# Mutating an antibody against a DUF3168 protein

The target is a DUF3168 domain-containing protein, possibly just one domain of it. Its site centres on an acidic loop, flanked by helices and strands offering both charged and hydrophobic surface.

Target sequence: MLPIAPMPDVELVAIDLLAEVLDDSVTVGSEWPEDLAQHLPVVAVSLGPSGGSAIKAVTANRGLDIDVLAPTKGEARDLAALVSAHLIAAQGTKRPGAQIYGVDETSFIWLPDPVTNIPRYVLVMSMVVRPA

Starting antibody Fv: VH: QVQLQQSDAELVKPGASVKISCKASGYTFTSRSIHWVKQKPEQGLEWIGYINFKKGRTKYNEKFKGKATLTADKSSSTAYMQLNSLTSEDSAVYFCKMSKHNYWGQGTTLTVSS VL: DIVMTQSQKFMSTSLGNRVSVTCKASQNVGRLLAWFQQKPGQSPKTLIYSALRRASGVPDRFTGSGSGTDFTLTINNVQSEDLAEYFCQQTHLPPRTFGGGTKLEIK

Backbone model:
């Protein structure tokens, strides 16, 4: 057991995966871009509050909070469903630096941005990973 | 086998317009975007913009708004870039590129002669 | 716009050596970065996408590393056919800007 292998950055893993599978017209990142309306649709991925859990110190269970913003409610909903489906489909796969064991959708909520009224769905996903 | 075939080289006069085509074959494009890239001789690459076939959505580099217009014909799997009000600064090789994977067109050389 | 900087325009090496081409982004792009190879008179060819992943048909002596703002393309065991110009491109935000390029010469 020679090299120390920190748990993967699931935020980066999810962003990379989503950018690969989603159309290039979708902005994927860890933050909302400046000039949000000009970059719609947007998928912003951040670590959620469920981090730090480990099964036998081999795996980590990480929460992901995902904002899905689009010009219309229907577009935001359809994109959010697609994002969730792609993340769930990644269970059992290996990505650079990470083995993904399980992915679950724990929340799927209509939550328009209160300041701009830009349509937004919010996903909460859980992901179980180990270093690979 | 995916292939992007671009239209032939063009020699045009200043002030004219040209329309460069990029025909894709060997794959279904409904969820794909075509990107356009400019390369002047012995210079770097500049991203012009993309067009998405499914929704017709376009995005342009601000430097090329008004200069380039991107369109697509879904039934023929062909993307087009029209360049307007041509000047010598528009002389370059123009590439199309499919969004994902390693598929680039062969390039279309545009020469704007005074 | 996100500025992509390749600080070395020219690099020279010998067959069999290891060479590293660097690329710096003016802001965090995560792993949303691609590397391209362009040989004289040819179209660019995608070598690496998503910072770390080799495109189909690319020899395993080409590797990508980095995330955030600092990225490296490493060519191990340099071959004569690796004579080319190498470009990075960020794919995070439009405009999807390219680095200025690095020309690799082989002695």

All structures here are predictions, and each verdict on binding is computed from them, not measured. HC and LC mark the antibody's heavy and light chains, each numbered sequentially; unmarked residues belong to the target. Each variant is built on and compared with the baseline, the best design so far.

## HC Arg57Glu + LC Ser50Tyr

Problem: HC Arg57 forms a salt bridge with Glu75, and LC Ser50 hydrogen-bonds to Asp16. What do glutamate and tyrosine do here?

Solution: Predicted affinity falls sharply, and no reliable pose emerges. Repulsion from Glu75 or crowding near Asp16 could be responsible.

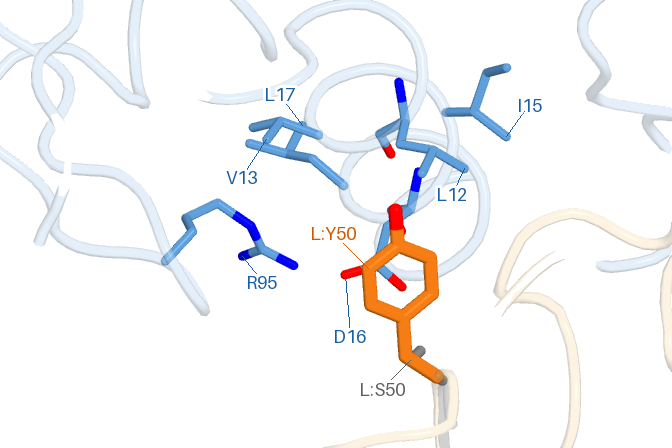
LC Ser50Tyr laid onto the earlier pose near Asp16, with the old side chain gray, the new orange and target residues blue. These views use one predicted model apiece and draw its polar contacts as dashes; the text counts only contacts that most of the models share.

## HC Tyr50Arg

Problem: HC Tyr50 rests against Ser25. How does arginine compare?

Solution: It scores level, so the baseline stays. Arginine also rests on Ser25, suggesting the ring is dispensable, though LC Arg96 loses its backbone bond to Asp24.

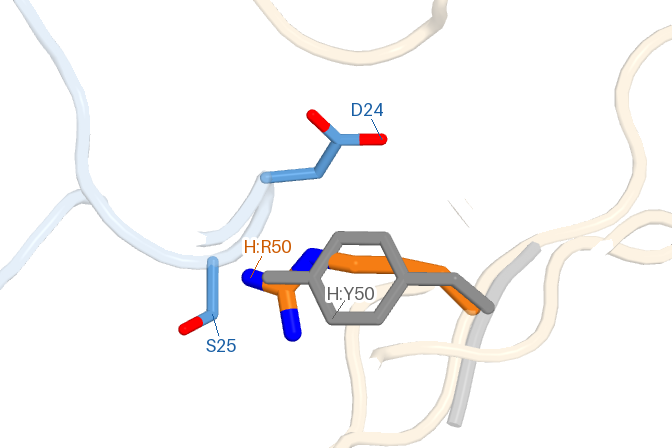
HC Tyr50Arg beside Asp24 and Ser25.

## LC Leu32Trp + LC Arg53Lys

Problem: LC Leu32 contacts Ile15, while LC Arg53 pairs with Glu20, touches Pro96 and lies near the like-charged Arg95. What follows from changing both?

Solution: A large predicted loss, with the binding position left uncertain. Tryptophan may be too bulky, or lysine may pair less well with Glu20.

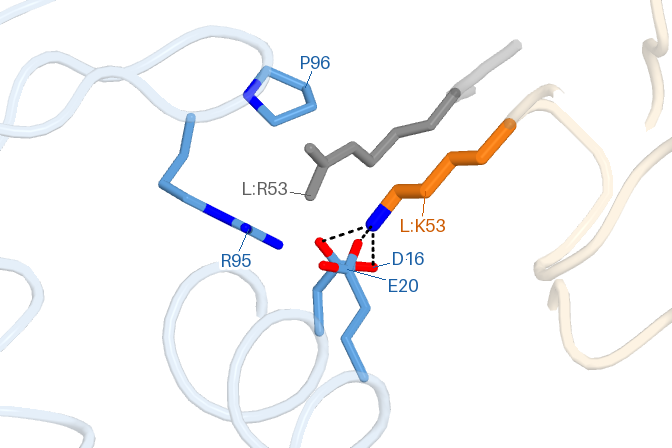
LC Arg53Lys among Asp16, Glu20, Arg95 and Pro96.

## HC Lys100Arg + LC Arg53Phe

Problem: HC Lys100 touches Glu20 and pairs with Asp24; LC Arg53 pairs with Glu20. How do arginine and phenylalanine fare?

Solution: The calculation disfavors them. HC Arg100 bonds to Glu20's backbone, and LC Phe53 lies against Arg95 and Pro96. Both original salt bridges vanish, probably outweighing a new one between LC Arg31 and Asp16.

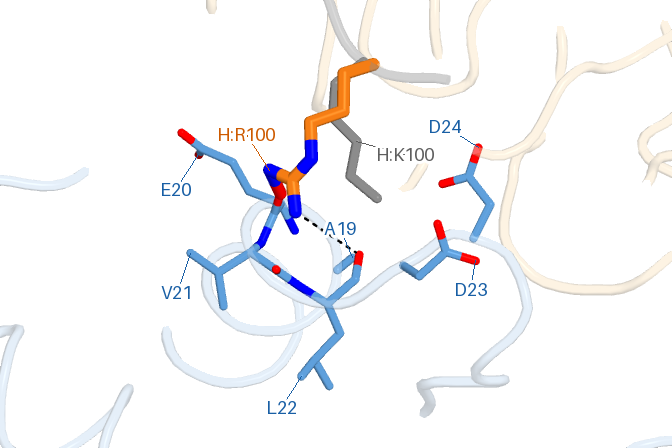
HC Lys100Arg near Glu20 and Asp24.

## HC Asn52Gln + LC Leu32Ile

Problem: HC Asn52 hydrogen-bonds to Asp23, and LC Leu32 contacts Ile15. What do two conservative mutations change?

Solution: The variant scores far below the baseline and has no dependable pose. Glutamine's extra length or isoleucine's branching near the backbone may spoil a close fit.

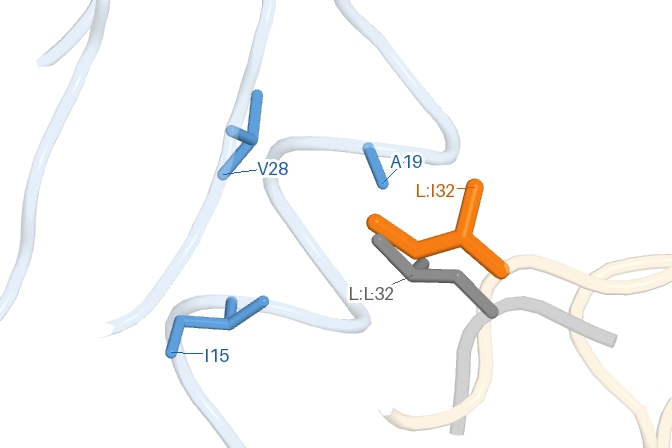
LC Leu32Ile near Ile15, Ala19 and Val28.

## HC Arg57Lys + HC Ser99Asn

Problem: HC Arg57 pairs with Glu75, and HC Ser99 grazes Asp24. What happens with lysine and asparagine?

Solution: Predicted affinity holds steady, and neither is kept. Lysine trades Glu75 for contact with Ser25 and a bond to Leu40's backbone, perhaps an even exchange. Asparagine still only grazes Asp24.

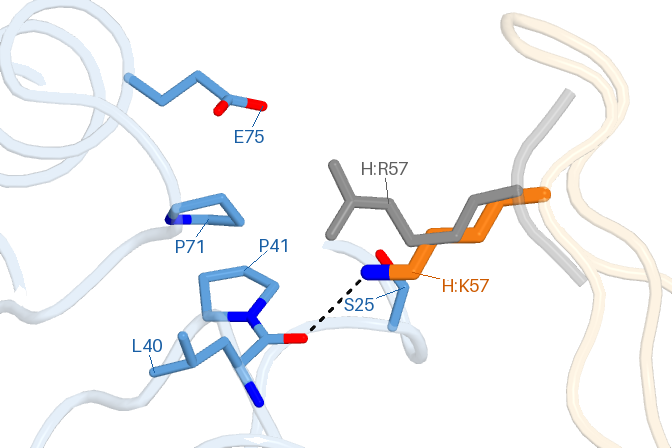
HC Arg57Lys with Ser25, Leu40 and Glu75.

## LC Asn28Leu + LC Arg96Ser

Problem: LC Asn28 has no lasting target contact, whereas LC Arg96 holds Asp24 by a salt bridge and a backbone hydrogen bond. How does this pair score?

Solution: Below the baseline. Neither new residue engages the target, and releasing Asp24 is the likelier cause.

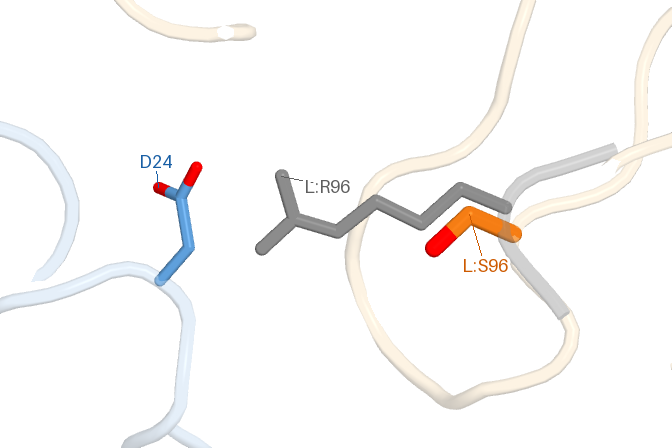
LC Arg96Ser beside Asp24.

## HC Ser31Val

Problem: HC Ser31 only brushes Asp23. Does valine make a difference?

Solution: The calculation shows no real preference, so serine stays. Valine makes no stable contact, while HC Ser99 gains a hydrogen bond and HC Ser33 and LC Arg96 each lose one.

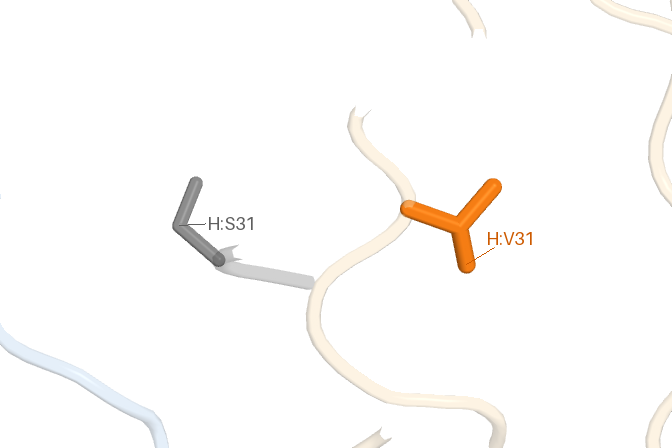
HC Ser31Val, with the old binder laid onto the new pose and no target residue close enough to draw.

## LC Leu52Ser

Problem: LC Leu52 sits against the target's Pro96. What does a small polar residue do?

Solution: It brings a predicted loss. Serine no longer reaches Pro96, and LC His92 loses its bond to Val28's backbone. The hydrophobic contact probably steadies this edge.

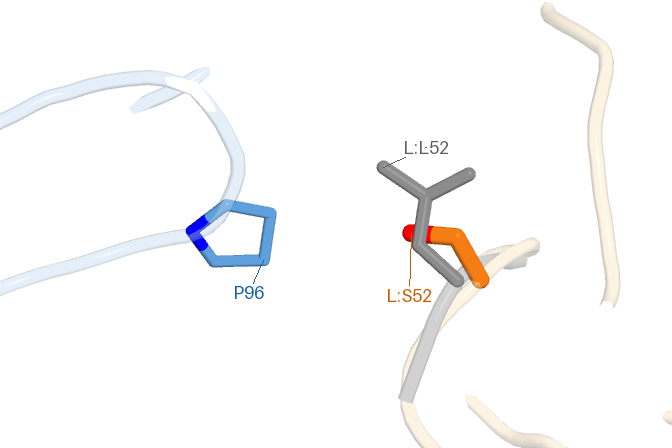
LC Leu52Ser beside target Pro96.

## LC Pro94Leu

Problem: LC Pro94 makes glancing contact with His39. How does leucine compare?

Solution: Predicted affinity rises, making this the new baseline. Leucine packs against His39 and hydrogen-bonds to it through its own backbone, plausibly using the NH that proline lacks. HC Tyr50 and HC Ser99 gain bonds to the acidic loop, although HC Lys100 loses its salt bridge.

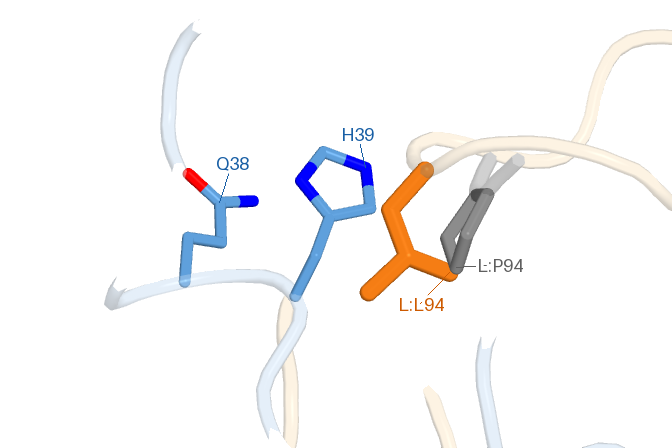
LC Pro94Leu beside Gln38 and His39.

## HC Ser99Tyr + LC Arg31Phe

Problem: HC Ser99 now bonds to Asp23, and LC Arg31 lies along Leu12 and pairs with Asp16. What do two aromatic rings do?

Solution: They are strongly disfavored by the calculation. HC Tyr99 touches Asp24, and LC Phe31 still covers Leu12 and Asp16, but both polar links disappear. Rings seem poor partners for these carboxylates, even with LC Arg53 taking up Asp16.

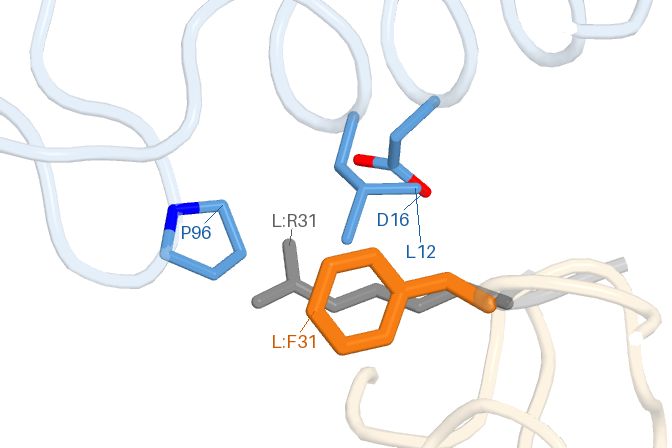
LC Arg31Phe with Leu12, Asp16 and Pro96.

## HC Arg32Asn

Problem: HC Arg32 skims Asp23. Does its charge matter?

Solution: Predicted affinity is essentially unchanged, and the baseline stands. Asparagine skims Asp23 too, so the charge apparently contributes little.

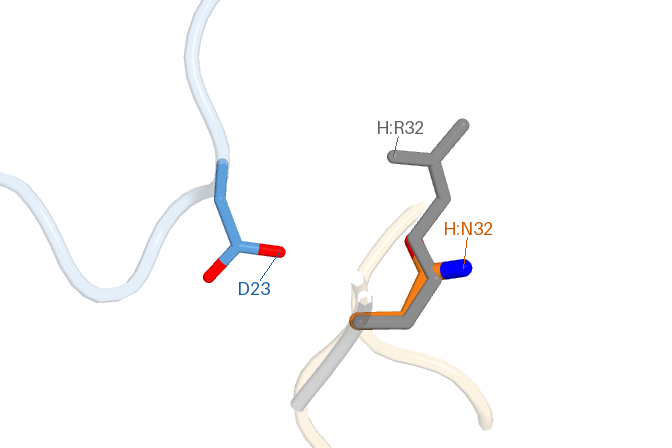
HC Arg32Asn near Asp23.

## HC Arg57Lys + LC Leu32Ile

Problem: HC Arg57 pairs with Glu75, while LC Leu32 now lightly touches Ile15, Ala19 and Val28. How do these earlier mutations behave together?

Solution: Predicted affinity falls steeply, with no trustworthy pose. Suspicion rests on isoleucine, which now features in two such losses, whereas lysine was tolerated in another pairing.

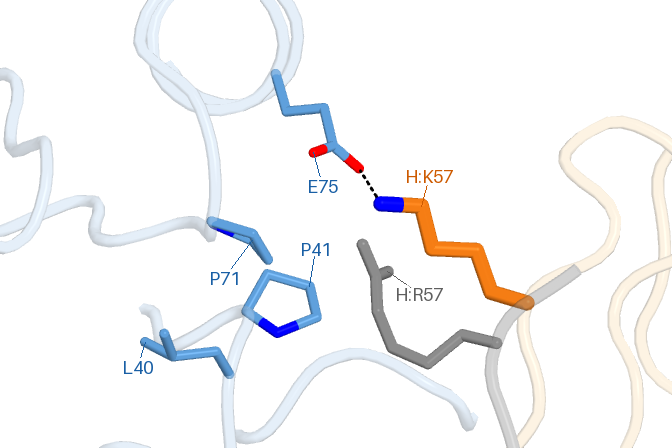
HC Arg57Lys near Leu40, Pro41, Pro71 and Glu75.

## LC Gly30Tyr

Problem: LC Gly30 scarcely reaches Leu12. What happens when it acquires a large side chain?

Solution: The variant scores above the baseline and replaces it. Tyrosine lies across Ile15, Gly29 and Ser30, hydrogen-bonding to Ser30's backbone and side chain. It appears to fill vacant space while satisfying its hydroxyl. HC Tyr60 and LC Leu94 also engage Gln38.

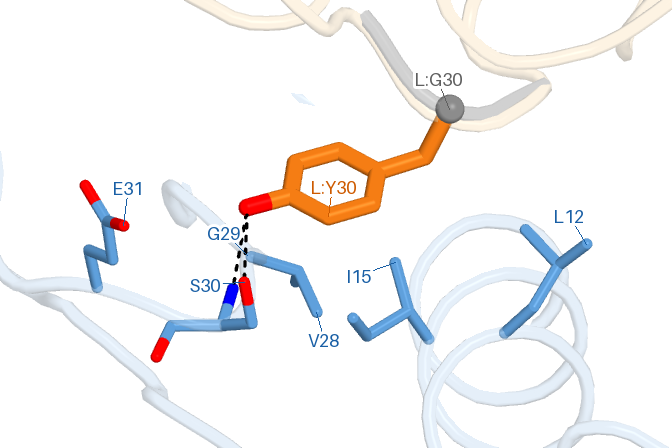
LC Gly30Tyr with Leu12, Ile15, Gly29 and Ser30.

## HC Arg57His + LC Tyr30Trp

Problem: HC Arg57 touches Pro71 and pairs with Glu75; LC Tyr30 covers Ile15 and bonds to Ser30. How do histidine and tryptophan compare?

Solution: The result is a predicted loss. Histidine hardly reaches Glu75, and tryptophan contacts Glu11, Leu12, Ile15 and Ser30 without hydrogen bonds. Either missing polar interaction could explain it.

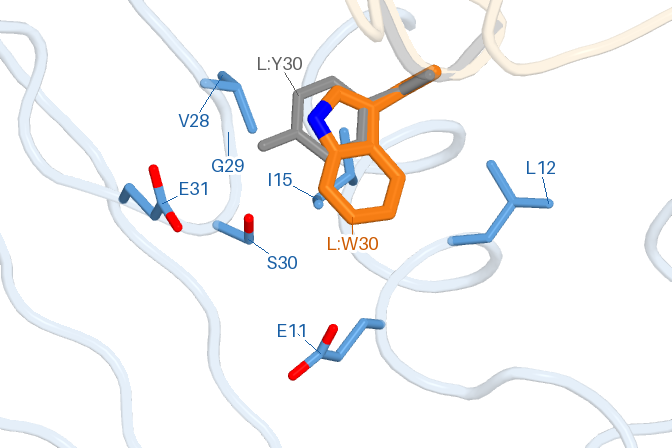
LC Tyr30Trp with Glu11, Leu12, Ile15 and Ser30.

## HC Lys55Tyr + LC Leu32Gln

Problem: HC Lys55 has no persistent contact, and LC Leu32 brushes Ile15, Ala19 and Val28. What do tyrosine and glutamine do?

Solution: The calculation favors them, and both enter the baseline. Tyrosine settles against Asp23, Val26, Pro41 and Glu75, while glutamine touches Ala19 and bonds to Val28's backbone. Some hydrogen bonds elsewhere are lost or shift. Added packing and the new backbone bond may both help, but their shares cannot be separated.

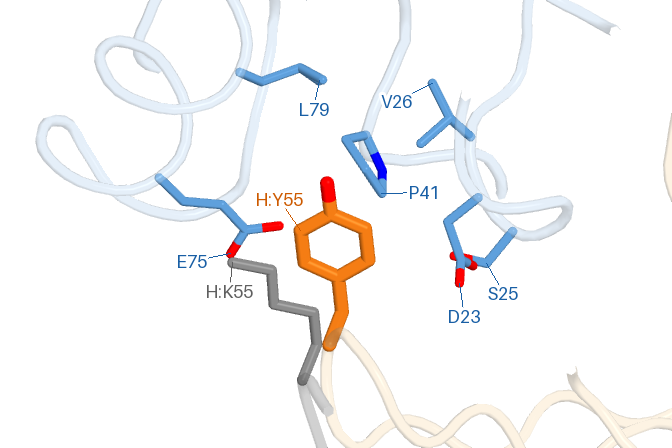
HC Lys55Tyr among Asp23, Val26, Pro41 and Glu75.

## HC Lys100His

Problem: HC Lys100 now touches Asp24 and bonds to the backbones of Glu20 and Leu22. What does histidine change?

Solution: It scores about even and is not adopted. Histidine keeps no steady contact, so the contacts do not explain the tie.

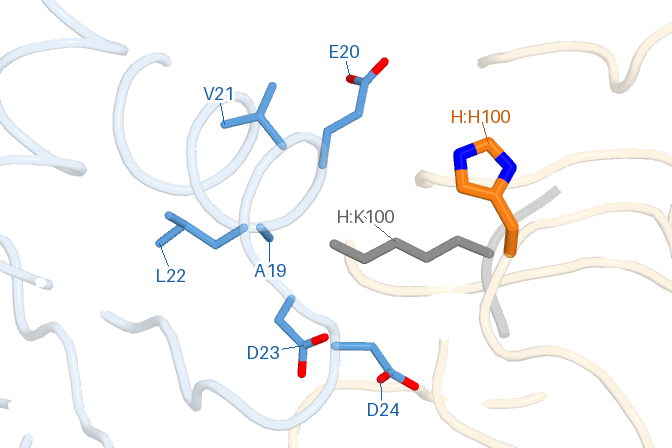
HC Lys100His near Glu20, Leu22 and Asp24.

## The resulting design

The best design carries HC Lys55Tyr + LC Gly30Tyr + LC Leu32Gln + LC Pro94Leu. It scores far above the start, with a confidently predicted interface.

Final sequence: VH: QVQLQQSDAELVKPGASVKISCKASGYTFTSRSIHWVKQKPEQGLEWIGYINFKYGRTKYNEKFKGKATLTADKSSSTAYMQLNSLTSEDSAVYFCKMSKHNYWGQGTTLTVSS VL: DIVMTQSQKFMSTSLGNRVSVTCKASQNVYRQLAWFQQKPGQSPKTLIYSALRRASGVPDRFTGSGSGTDFTLTINNVQSEDLAEYFCQQTHLLPRTFGGGTKLEIK

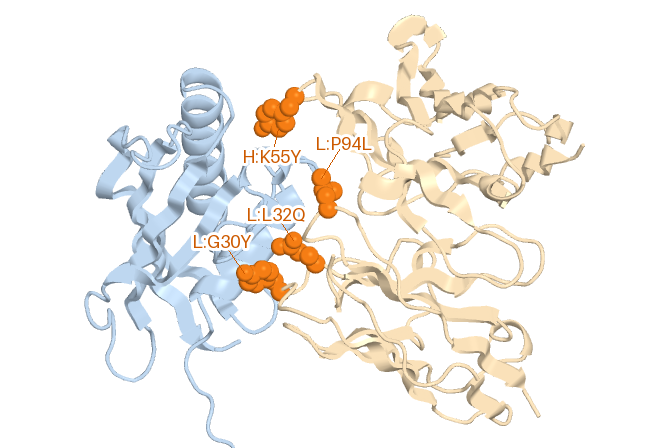
The final complex, target pale blue and binder pale orange, with mutated side chains as orange spheres.

## What this target wants

The predictions favor hydrogen-bond donors around Asp23, Asp24 and Ser25, supplied by HC Ser33, HC His35, HC Asn52 and LC Arg96. They also favor positive charge facing the outlying acids: LC Arg31 at Asp16, LC Arg53 at Glu20 and HC Arg57 at Glu75.

Predicted gains come from positions that had made little contact. LC 30 suits a ring with a hydroxyl for Ser30, and LC 94 suits leucine with a free backbone NH beside His39. Tyrosine at HC 55 and glutamine at LC 32 are favored as a pair. LC 52 prefers leucine's hydrophobic contact with Pro96.

The calculations argue against isoleucine or tryptophan at LC 32, glutamate facing Glu75, and replacing salt-bridging arginines with rings or serine, though all these were tested alongside other mutations. The single mutations tried at HC 31, 32, 50 and 100 make little predicted difference.